Side-chain requirements for a nanobody against a Nonomuraea anti-sigma factor antagonist

The site considered here, on an anti-sigma factor antagonist from Nonomuraea, poses a problem of mixed chemistry. Its largely helical surface sets leucine, methionine and phenylalanine among histidines, hydroxyl groups and charges, so a binder must cover nonpolar surface without stranding polar groups away from water. All structures and binding effects described here are computed, and none is measured.

The target sequence is: MPRLRLAHQQLPGVTVIAVIGEMDAANRAQLEAYIAEVQPAPPGRLVFDLSEVPFMDSSGLHVLLTCATNCLKDGGAVHLAAVQRMPARLFELTGVMVHVPVHDTVESAITAALAS

The starting nanobody is: QVQLVESGGGLVQPGGSLRLSCVASGFTFSSSDGGIGGWFRQAPGKEREGLSLIIDGSDAFTSYSDSVKGRFTISRDNAKNTVYLQMNSLKPEDTAVYYCVAVDDIRGEYADYWGQGTQVTVSS

Modelled complex:
């Protein structure tokens, strides 16, 4: 993937952000700016669709966890969905799942976000 | 050659405190290397449990499992290339071997490094 691409869908009660490409230090600022642009007023429920993210480094992880922490402080939540093999290995090695919910599908992440 | 060395474990009474240290050589915890530091523990007969992680920078991100949130604090001293775990209000259920972990993620592959572990025993 030559460049990170971002899209979103505003649903009743939840915002879904689709990330396409590798998440790393080179595109961290682009991702942060996009989240800030599309994030609803608190409390916000966000689902990150990671189905098109083949790789993630510590910068990418930092953005997601910071977003999750901030949303939680404001009474919202972040859910991660459809994680590919390499980012899933990063999550396993760091224990990320104790910090933020991870779902096999975007649909189940949306369902979980709306039930909270 | 990457090496992580934990220290600071020992025997402590319930309600007590300990500070664990993890000194790295051959690996740098700073954000410029893309490194992640963390702590895990394993109690006898239990699976290994992730406790805390610290990610990059002068404005480092920290996070905690529900089991230790509010009692444990992870921190880093970049000048000493050391990650710490301050453990307060210790309980007998905190008895475990504590492991420092480092993850290097710069080259499209993950390399994980683990310390030898340090025993923490919380007992009267």
């Amino acid at each position: 993937m030559p460049r990170l691409r971002l899209a979103h869908q505003q649903l009743p009660g939840v915002t879904v952000i689709a990330v396409i490409g590798e998440m790393d230090a080179a595109n961290r600022a682009q991702l942060e700016a996009y989240i800030a642009e599309v994030q609803p007023a608190p409390p916000g429920r966000l689902v990150f669709d990671l189905s098109e993210v083949p790789f993630m480094d510590s910068s990418g992880l930092h953005v997601l966890l910071t977003c999750a922490t901030n949303c939680l402080k404001d009474g919202g939540a972040v859910h991660l969905a459809a994680v590919q093999r390499m980012p899933a290995r990063l999550f396993e090695l760091t224990g990320v799942m104790v910090h933020v919910p991870v779902h096999d599908t975007v649909e189940s992440a949306i369902t979980a976000a709306l039930a909270s | 050659q990457v090496q992580l060395v934990e220290s600071g474990g020992g025997l402590v009474q319930p309600g007590g405190s300990l500070r664990l240290s993890c000194v790295a050589s051959g690996f740098t915890f700073s954000s410029s290397d893309g490194g992640i530091g963390g702590w895990f523990r394993q109690a006898p007969g239990k699976e290994r449990e992730g406790l805390s992680l610290i990610i990059d920078g002068s404005d480092a991100f920290t996070s905690y499992s529900d089991s230790v949130k509010g009692r444990f604090t992870i921190s880093r001293d970049n000048a000493k290339n050391t990650v710490y775990l301050q453990m307060n209000s210790l309980k007998p259920e905190d008895t475990a071997v504590y492991y420092c972990v480092a993850v290097d993620d710069i080259r499209g592959e993950y390399a994980d490094y683990w310390g030898q572990g340090t025993q923490v025993t919380v007992s009267s």

Residues are numbered sequentially along each chain, without an antibody scheme. In the starting model, CDR1 lies against target Ser58, CDR2 follows the helix bearing target His62, CDR3 reaches target Phe55 and Met86, and the framework meets the stretch from target Leu93 to His99. Each mutant is made from, and compared with, the incumbent, meaning the best design so far.

1. With Asp56Ser in CDR2 and Gly108Leu in CDR3, the binder is predicted to match the incumbent. Position 56 stays at the fringe of target His62, while Leu108 rests on target Phe55, which glycine only grazes. Binder Asp59 also gains a backbone hydrogen bond to His62. These additions bring no evident benefit, and neither replacement is kept.

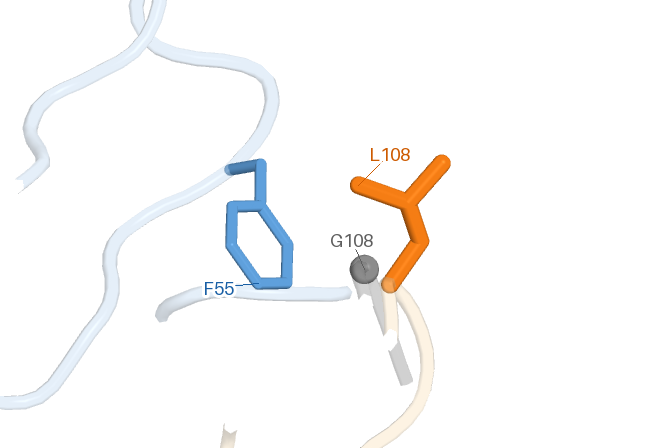
Gly108Leu is shown beside target Phe55, with the old side chain in gray, the new one in orange and the target residue in blue. Each close-up shows one of several predicted models, with close polar atoms joined by dashes; the discussion ignores those that don't recur across predictions.

2. Carrying Ile55Trp in CDR2, the nanobody is expected to bind more weakly than the incumbent. Isoleucine fits against target Ser58, Leu61 and His62, whereas tryptophan retains only His62. The rigid indole is probably too large for this stretch of helix, and Ile55 stays.

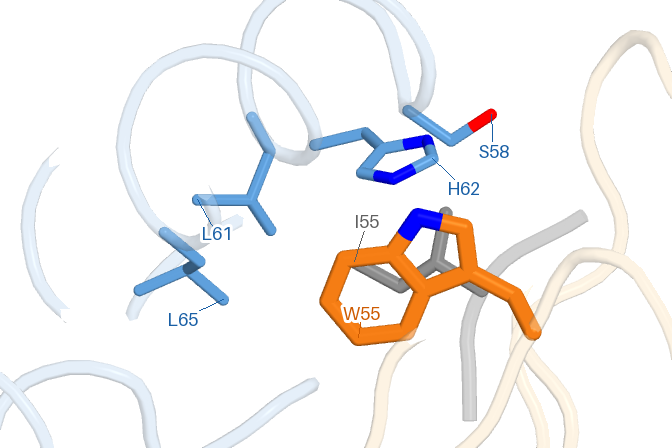
Ile55Trp is shown with target Ser58, Leu61, His62 and Leu65.

3. Under Gly34Asn in CDR1, the predicted affinity does not move appreciably. Either residue makes a backbone hydrogen bond to target Ser58, so the added amide apparently has little to do. The incumbent is unchanged.

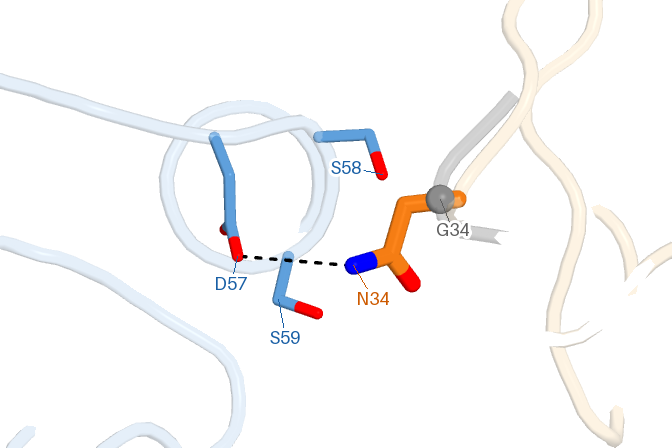
Gly34Asn appears alongside target Asp57, Ser58 and Ser59.

4. With Gly34Leu, Leu53His and Asp105Asn in place, one in each CDR, the binder is predicted to underperform the incumbent by a wide margin and is discarded. In the incumbent, Leu53 lies against target Leu65, Thr94 and His99, while Asp105 touches target Asp57 and hydrogen-bonds to the backbone of target Ser58. The mutant cannot be placed reliably. A polar imidazole may suit the leucine's surroundings poorly, but the three effects are inseparable.

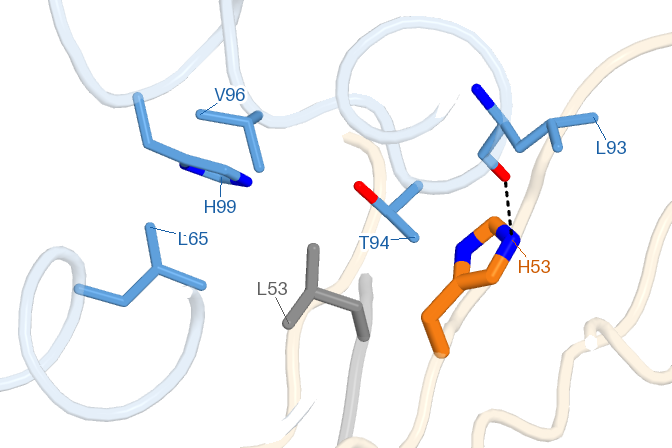
Leu53His is drawn with target Leu65, Leu93, Thr94, Val96 and His99.

5. Carrying Ile55Leu, the nanobody is expected to bind about as well as the incumbent, which stands. Leucine keeps target Leu61 and His62 but gives up target Ser58, and binder Leu53 loses target Leu65. Set beside the tryptophan result, this suggests that moderate aliphatic size matters more here than exact branching.

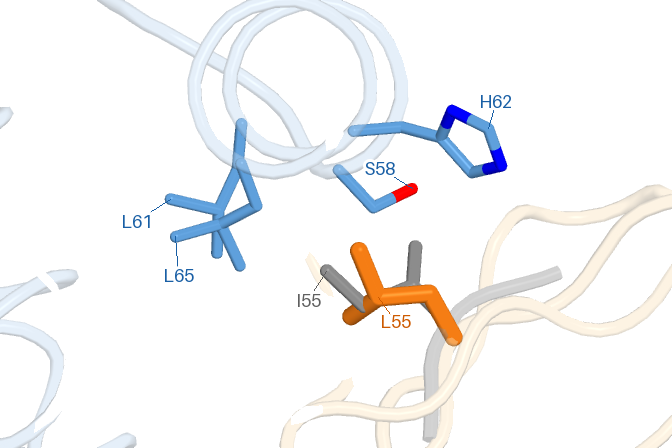
Ile55Leu is shown with target Ser58, Leu61, His62 and Leu65.

6. Under Ile36Asn, Phe61Tyr and Val103Ile, again one in each CDR, the computed affinity moves sharply downward, and none is retained. Originally Ile36 meets target Ser58 and Thr94, Phe61 spans target His62, Leu65, Thr66 and Thr69, and Val103 covers target Leu93. No dependable complex emerges for the mutant. Loss of nonpolar packing at position 36 is a plausible cause, as is crowding by either enlarged side chain.

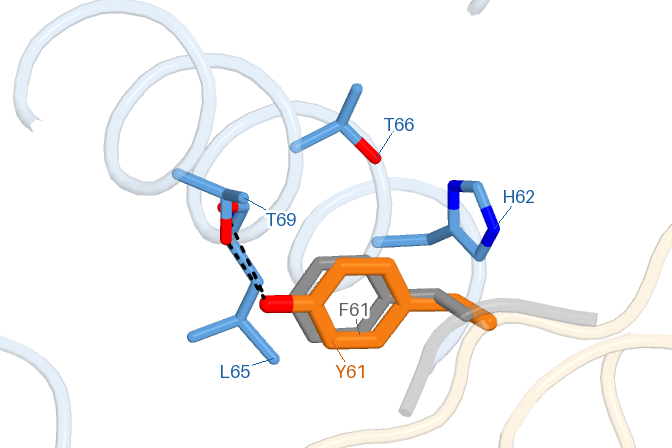
Phe61Tyr appears with target His62, Leu65, Thr66 and Thr69.

7. With Asp59Tyr in CDR2 and Glu109Ile and Tyr110Trp in CDR3, the binder is predicted to fall far short of the incumbent and is set aside. Asp59 and Glu109 are peripheral, but Tyr110 nestles among target Phe55, Met86, Arg89 and Leu90 and hydrogen-bonds to the backbone of target Met56 and Met86. Suspicion therefore falls on the bulkier tryptophan, although it is not tested alone and the mutant's binding geometry is uncertain.

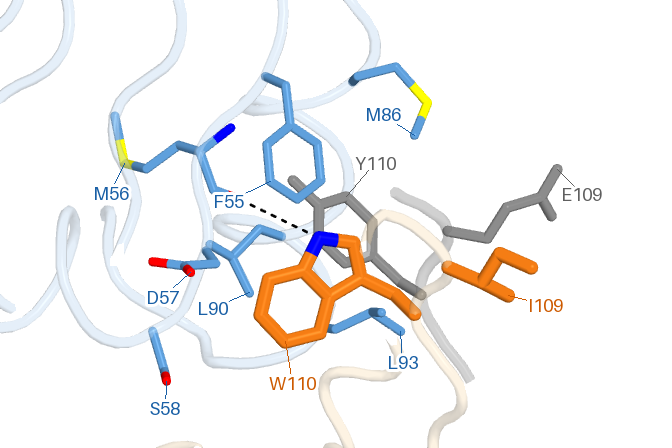
Tyr110Trp and Glu109Ile are shown with target residues including Phe55, Met56, Met86 and Leu90.

8. Carrying Tyr110Val alone, the nanobody is modelled as a weaker binder than the incumbent. Valine touches target Met86 and Leu93 but forfeits the tyrosine's hydrogen bonds and its packing against target Phe55, Arg89 and Leu90, presumably for lack of reach. A new backbone hydrogen bond between binder Asp59 and target His62 does not compensate, and Tyr110 stays.

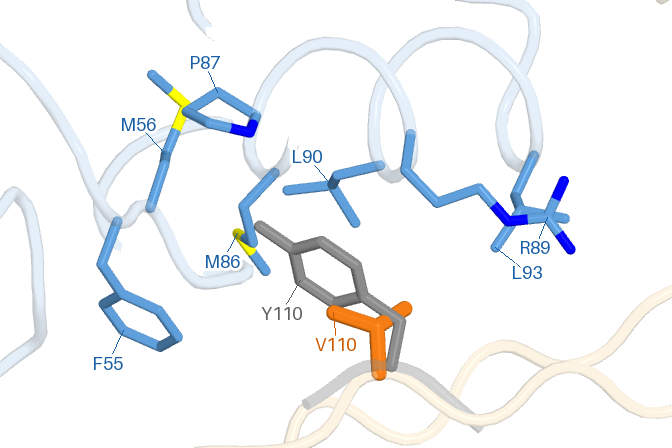
Tyr110Val is drawn with target residues including Phe55, Met86, Leu90 and Leu93.

9. Under Val101Met and Tyr110Phe, both in CDR3, the predicted affinity is essentially unmoved, and neither is adopted. Position 101 remains marginal, near target Leu93. Phe110 holds target Met86 and Leu90 without the tyrosine's hydrogen bonds, while binder Asp112 loses its salt bridge to target Arg89 and CDR2 sheds some packing. The contrast with valine suggests that the ring supplies much of this position's value, at least in this background.

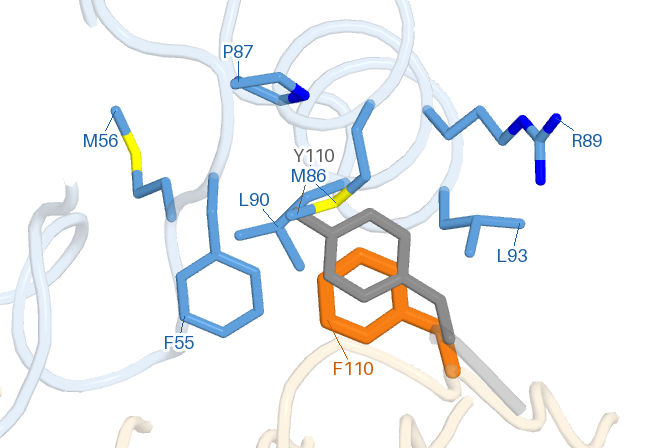
Tyr110Phe appears with target residues including Met56, Met86, Arg89 and Leu90.

10. With Leu53Tyr and Phe61Asn in CDR2, the binder is computed to underperform the incumbent severely and is dropped. Both original side chains help cover target Leu65, and the mutant has no trustworthy bound arrangement. Tyrosine may crowd position 53, or asparagine may leave nonpolar surface uncovered at 61.

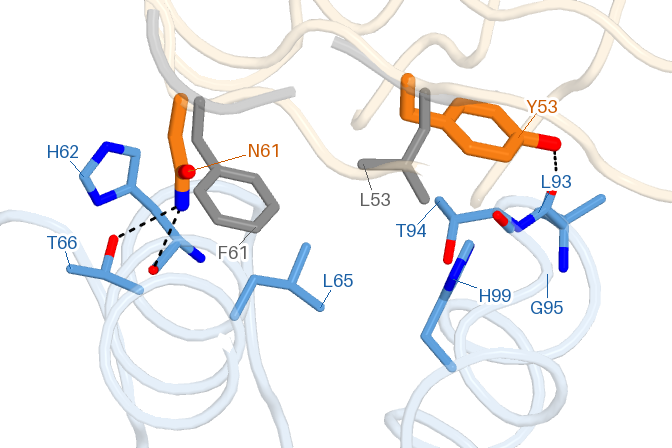
Phe61Asn and Leu53Tyr are shown with target residues including His62, Leu65, Thr94 and His99.

11. Carrying Asp105Thr in CDR3, the nanobody is predicted to be a stronger binder and becomes the incumbent. Threonine preserves the contact with target Asp57 and the hydrogen bond to the backbone of target Ser58. Since the partners are unchanged, the likely explanation is electrostatic: a neutral hydroxyl can supply the bond without placing one carboxylate beside another.

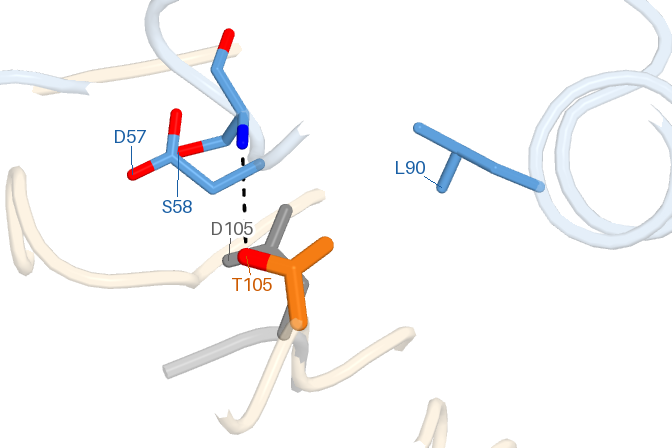
Asp105Thr is drawn with target Asp57, Ser58 and Leu90.

12. Under Gly34Leu, Asp56His and Tyr110Arg, the modelled affinity drops steeply, and the incumbent stands. Gly34 and Asp56 only skirt the target, whereas Tyr110 is closely engaged. Arginine would bring a positive charge into largely nonpolar surroundings near target Arg89, although no credible complex is available to show this. Gly34Leu, also present in mutant 4, may share responsibility.

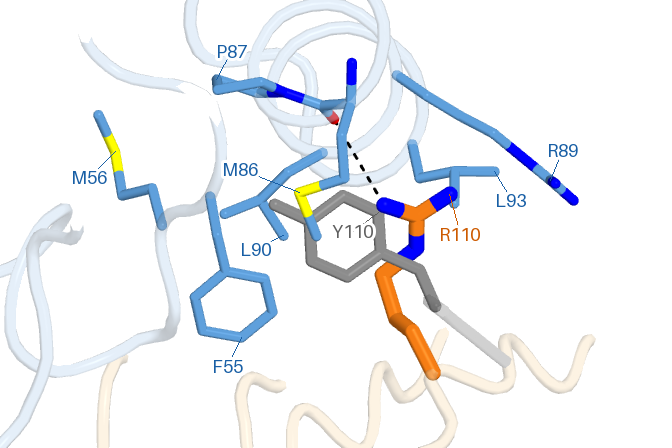
Tyr110Arg appears with target residues including Phe55, Met86, Arg89 and Leu90.

13. With Ser32Gly in CDR1 alongside Thr105Val and Tyr110Phe, the binder is predicted to underperform the incumbent greatly and is rejected. Position 32 loses a glancing contact with target Ser59. Val105 lies against target Phe55 and Asp57, and Phe110 against target Met86, Arg89, Leu90 and Leu93, but neither hydrogen-bonds to the target backbone. Among other shifts, binder Asp33 gains a backbone hydrogen bond to target Ser58 and binder Asp112 loses its salt bridge. Because Phe110 is tolerated in mutant 9, removal of the hydroxyl at 105, alone or together with that at 110, is a reasonable suspect.

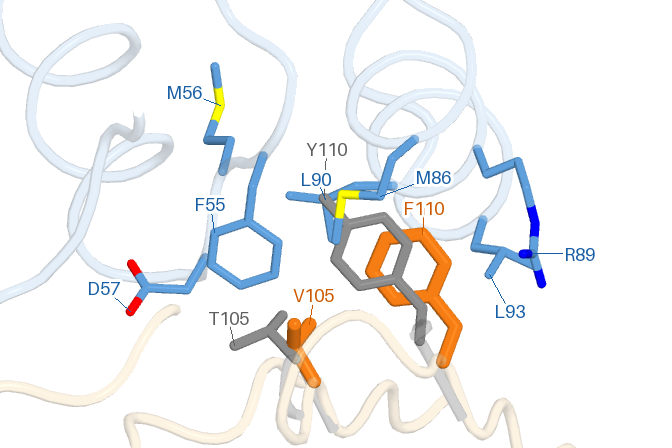
Tyr110Phe and Thr105Val are shown with target residues including Phe55, Met56, Asp57 and Met86.

14. Carrying Arg107His and Gly108Asn in CDR3, the nanobody is expected to bind much as the incumbent does. Arg107 has no stable partner and histidine merely brushes target Phe55, while asparagine, like glycine, hardly engages target Phe55 or Met86. Such tenuous contacts seem to count for little, and neither replacement is kept.

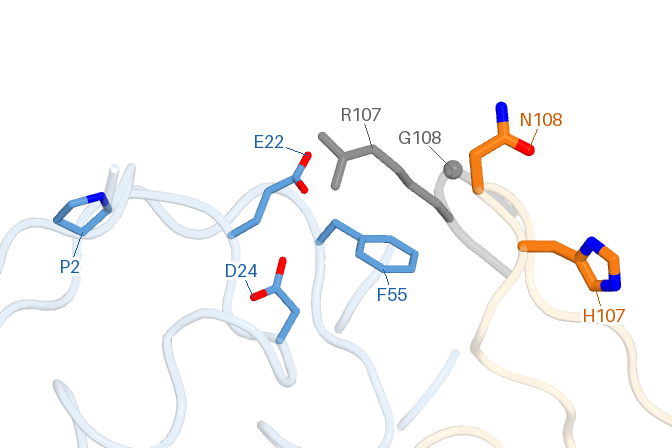
Gly108Asn and Arg107His are drawn with target Pro2, Glu22, Asp24 and Phe55.

15. Under Ala60Ile in CDR2, the predicted affinity moves upward, and this mutant becomes the incumbent. Alanine makes no lasting contact, isoleucine only grazes target His62, and binder Leu53 loses its packing against target Leu65. The contacts do not explain the gain.

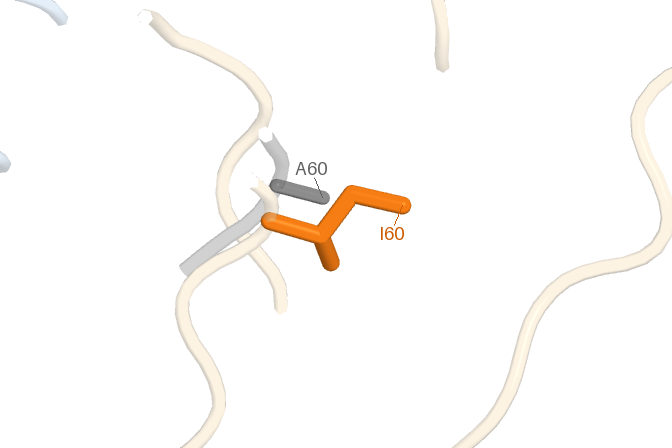
Ala60Ile is shown with no target residue close enough to be drawn.

16. With Phe61Ile in CDR2 and Gly108Lys in CDR3, the binder is predicted to outperform the incumbent, and both are carried forward. Ile61 keeps target His62 and Thr66 but, in this model, not Leu65. Where glycine offers almost nothing, Lys108 lies along target Phe55 and forms a salt bridge with target Glu22. Since the mutants bearing Leu108 or Asn108 bring no gain, the charge pair is an attractive explanation, though Ile61 may also contribute.

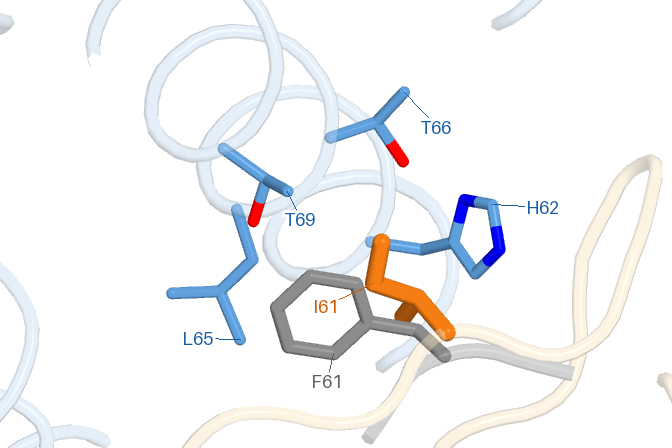
Phe61Ile appears with target His62, Leu65, Thr66 and Thr69.

17. Carrying Gly35Leu in CDR1 with Gly57Thr and Ser58Gly in CDR2, the nanobody is computed to bind more strongly and replaces the incumbent. Unlike the loosely engaged glycine, Thr57 hydrogen-bonds to target Arg28 and His62 and sits against target Ser59 and His62. Binder position 35 stays peripheral, and position 58 gives up its faint contacts. Elsewhere in the binder, Ile36 gains target Leu90, Phe40 loses target Leu93, and Asp59 loses a hydrogen bond to target His62. Thr57 offers the most visible rationale, but its effect is not isolated.

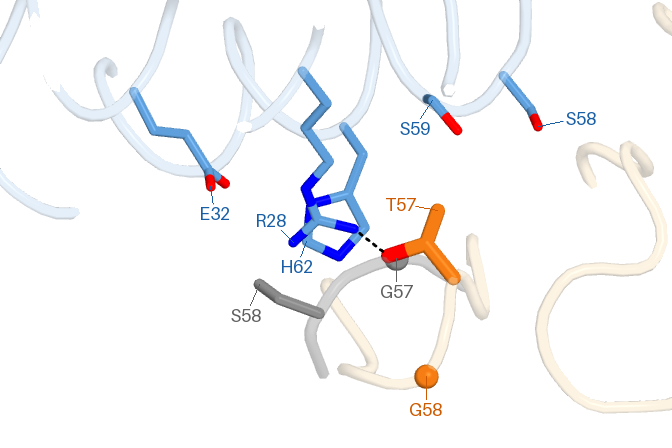
Gly57Thr and Ser58Gly are shown with target Arg28, Glu32, Ser58, Ser59 and His62.

18. Under Val103Met and Tyr110Phe, the predicted affinity moves far downward, and neither is retained. In the incumbent, Val103 fits against target Leu93 and Thr94, and Tyr110 hydrogen-bonds to the backbone of target Met56. The mutant cannot be positioned with confidence. Given the tolerance of Phe110 in mutant 9, the longer methionine may be crowding the helix, perhaps compounded by the missing hydroxyl.

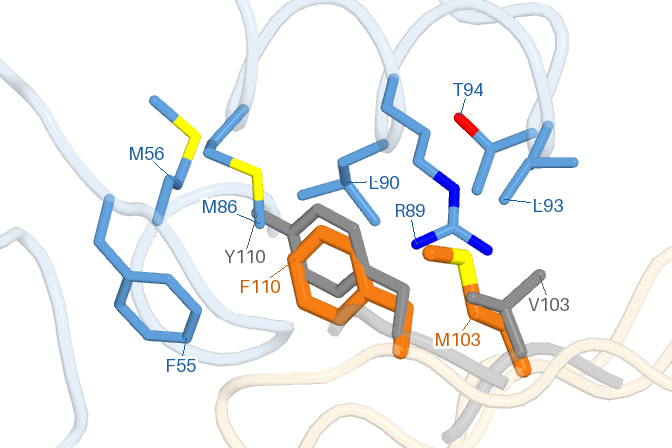
Tyr110Phe and Val103Met are drawn with target residues including Met56, Met86, Leu93 and Thr94.

The best design is mutant 17, which is predicted to bind far better than the starting nanobody. It carries Gly35Leu, Gly57Thr, Ser58Gly, Ala60Ile, Phe61Ile, Asp105Thr and Gly108Lys, and its interface is modelled with confidence.

Its sequence is: QVQLVESGGGLVQPGGSLRLSCVASGFTFSSSDGLIGGWFRQAPGKEREGLSLIIDTGDIITSYSDSVKGRFTISRDNAKNTVYLQMNSLKPEDTAVYYCVAVDTIRKEYADYWGQGTQVTVSS

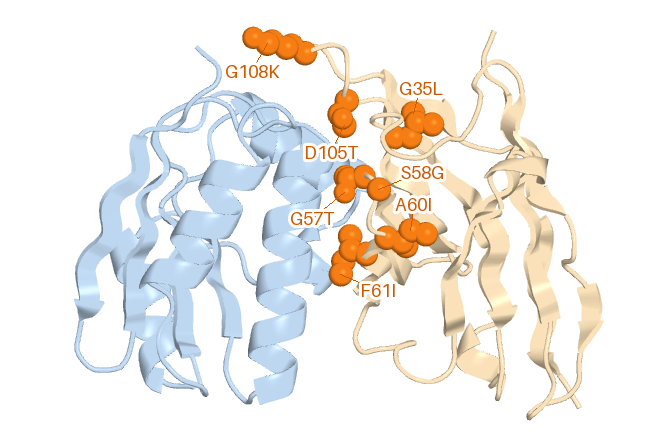
The final complex shows the target in pale blue and the binder in pale orange, with side chains that differ from the start as orange spheres.

The predictions favor a binder that covers the target helices with closely fitted nonpolar side chains. Binder Ile55 and Ile61 follow the helix around target His62, while Ile36, Phe40, Leu53 and Val103 gather around target Thr94, and framework Ser63 and Tyr64 hydrogen-bond to target His99. Position 110 is best served by a six-membered aromatic ring, with tyrosine the safer choice because it also bonds to the target backbone.

Around this core, the favored design places a neutral hydrogen-bonding threonine at 105 beside target Asp57, a lysine at 108 opposite target Glu22, and Thr57 and Asp59 against target Arg28 and His62. Isoleucine at 60 helps for reasons that remain unclear. The predictions disfavor tryptophan at binder position 55, valine at 110 and a negative charge at 105. On the less direct evidence of combined replacements, they also advise against enlarging Val103, introducing polar or charged groups into the nonpolar core, and removing the hydroxyls at 105 and 110 together.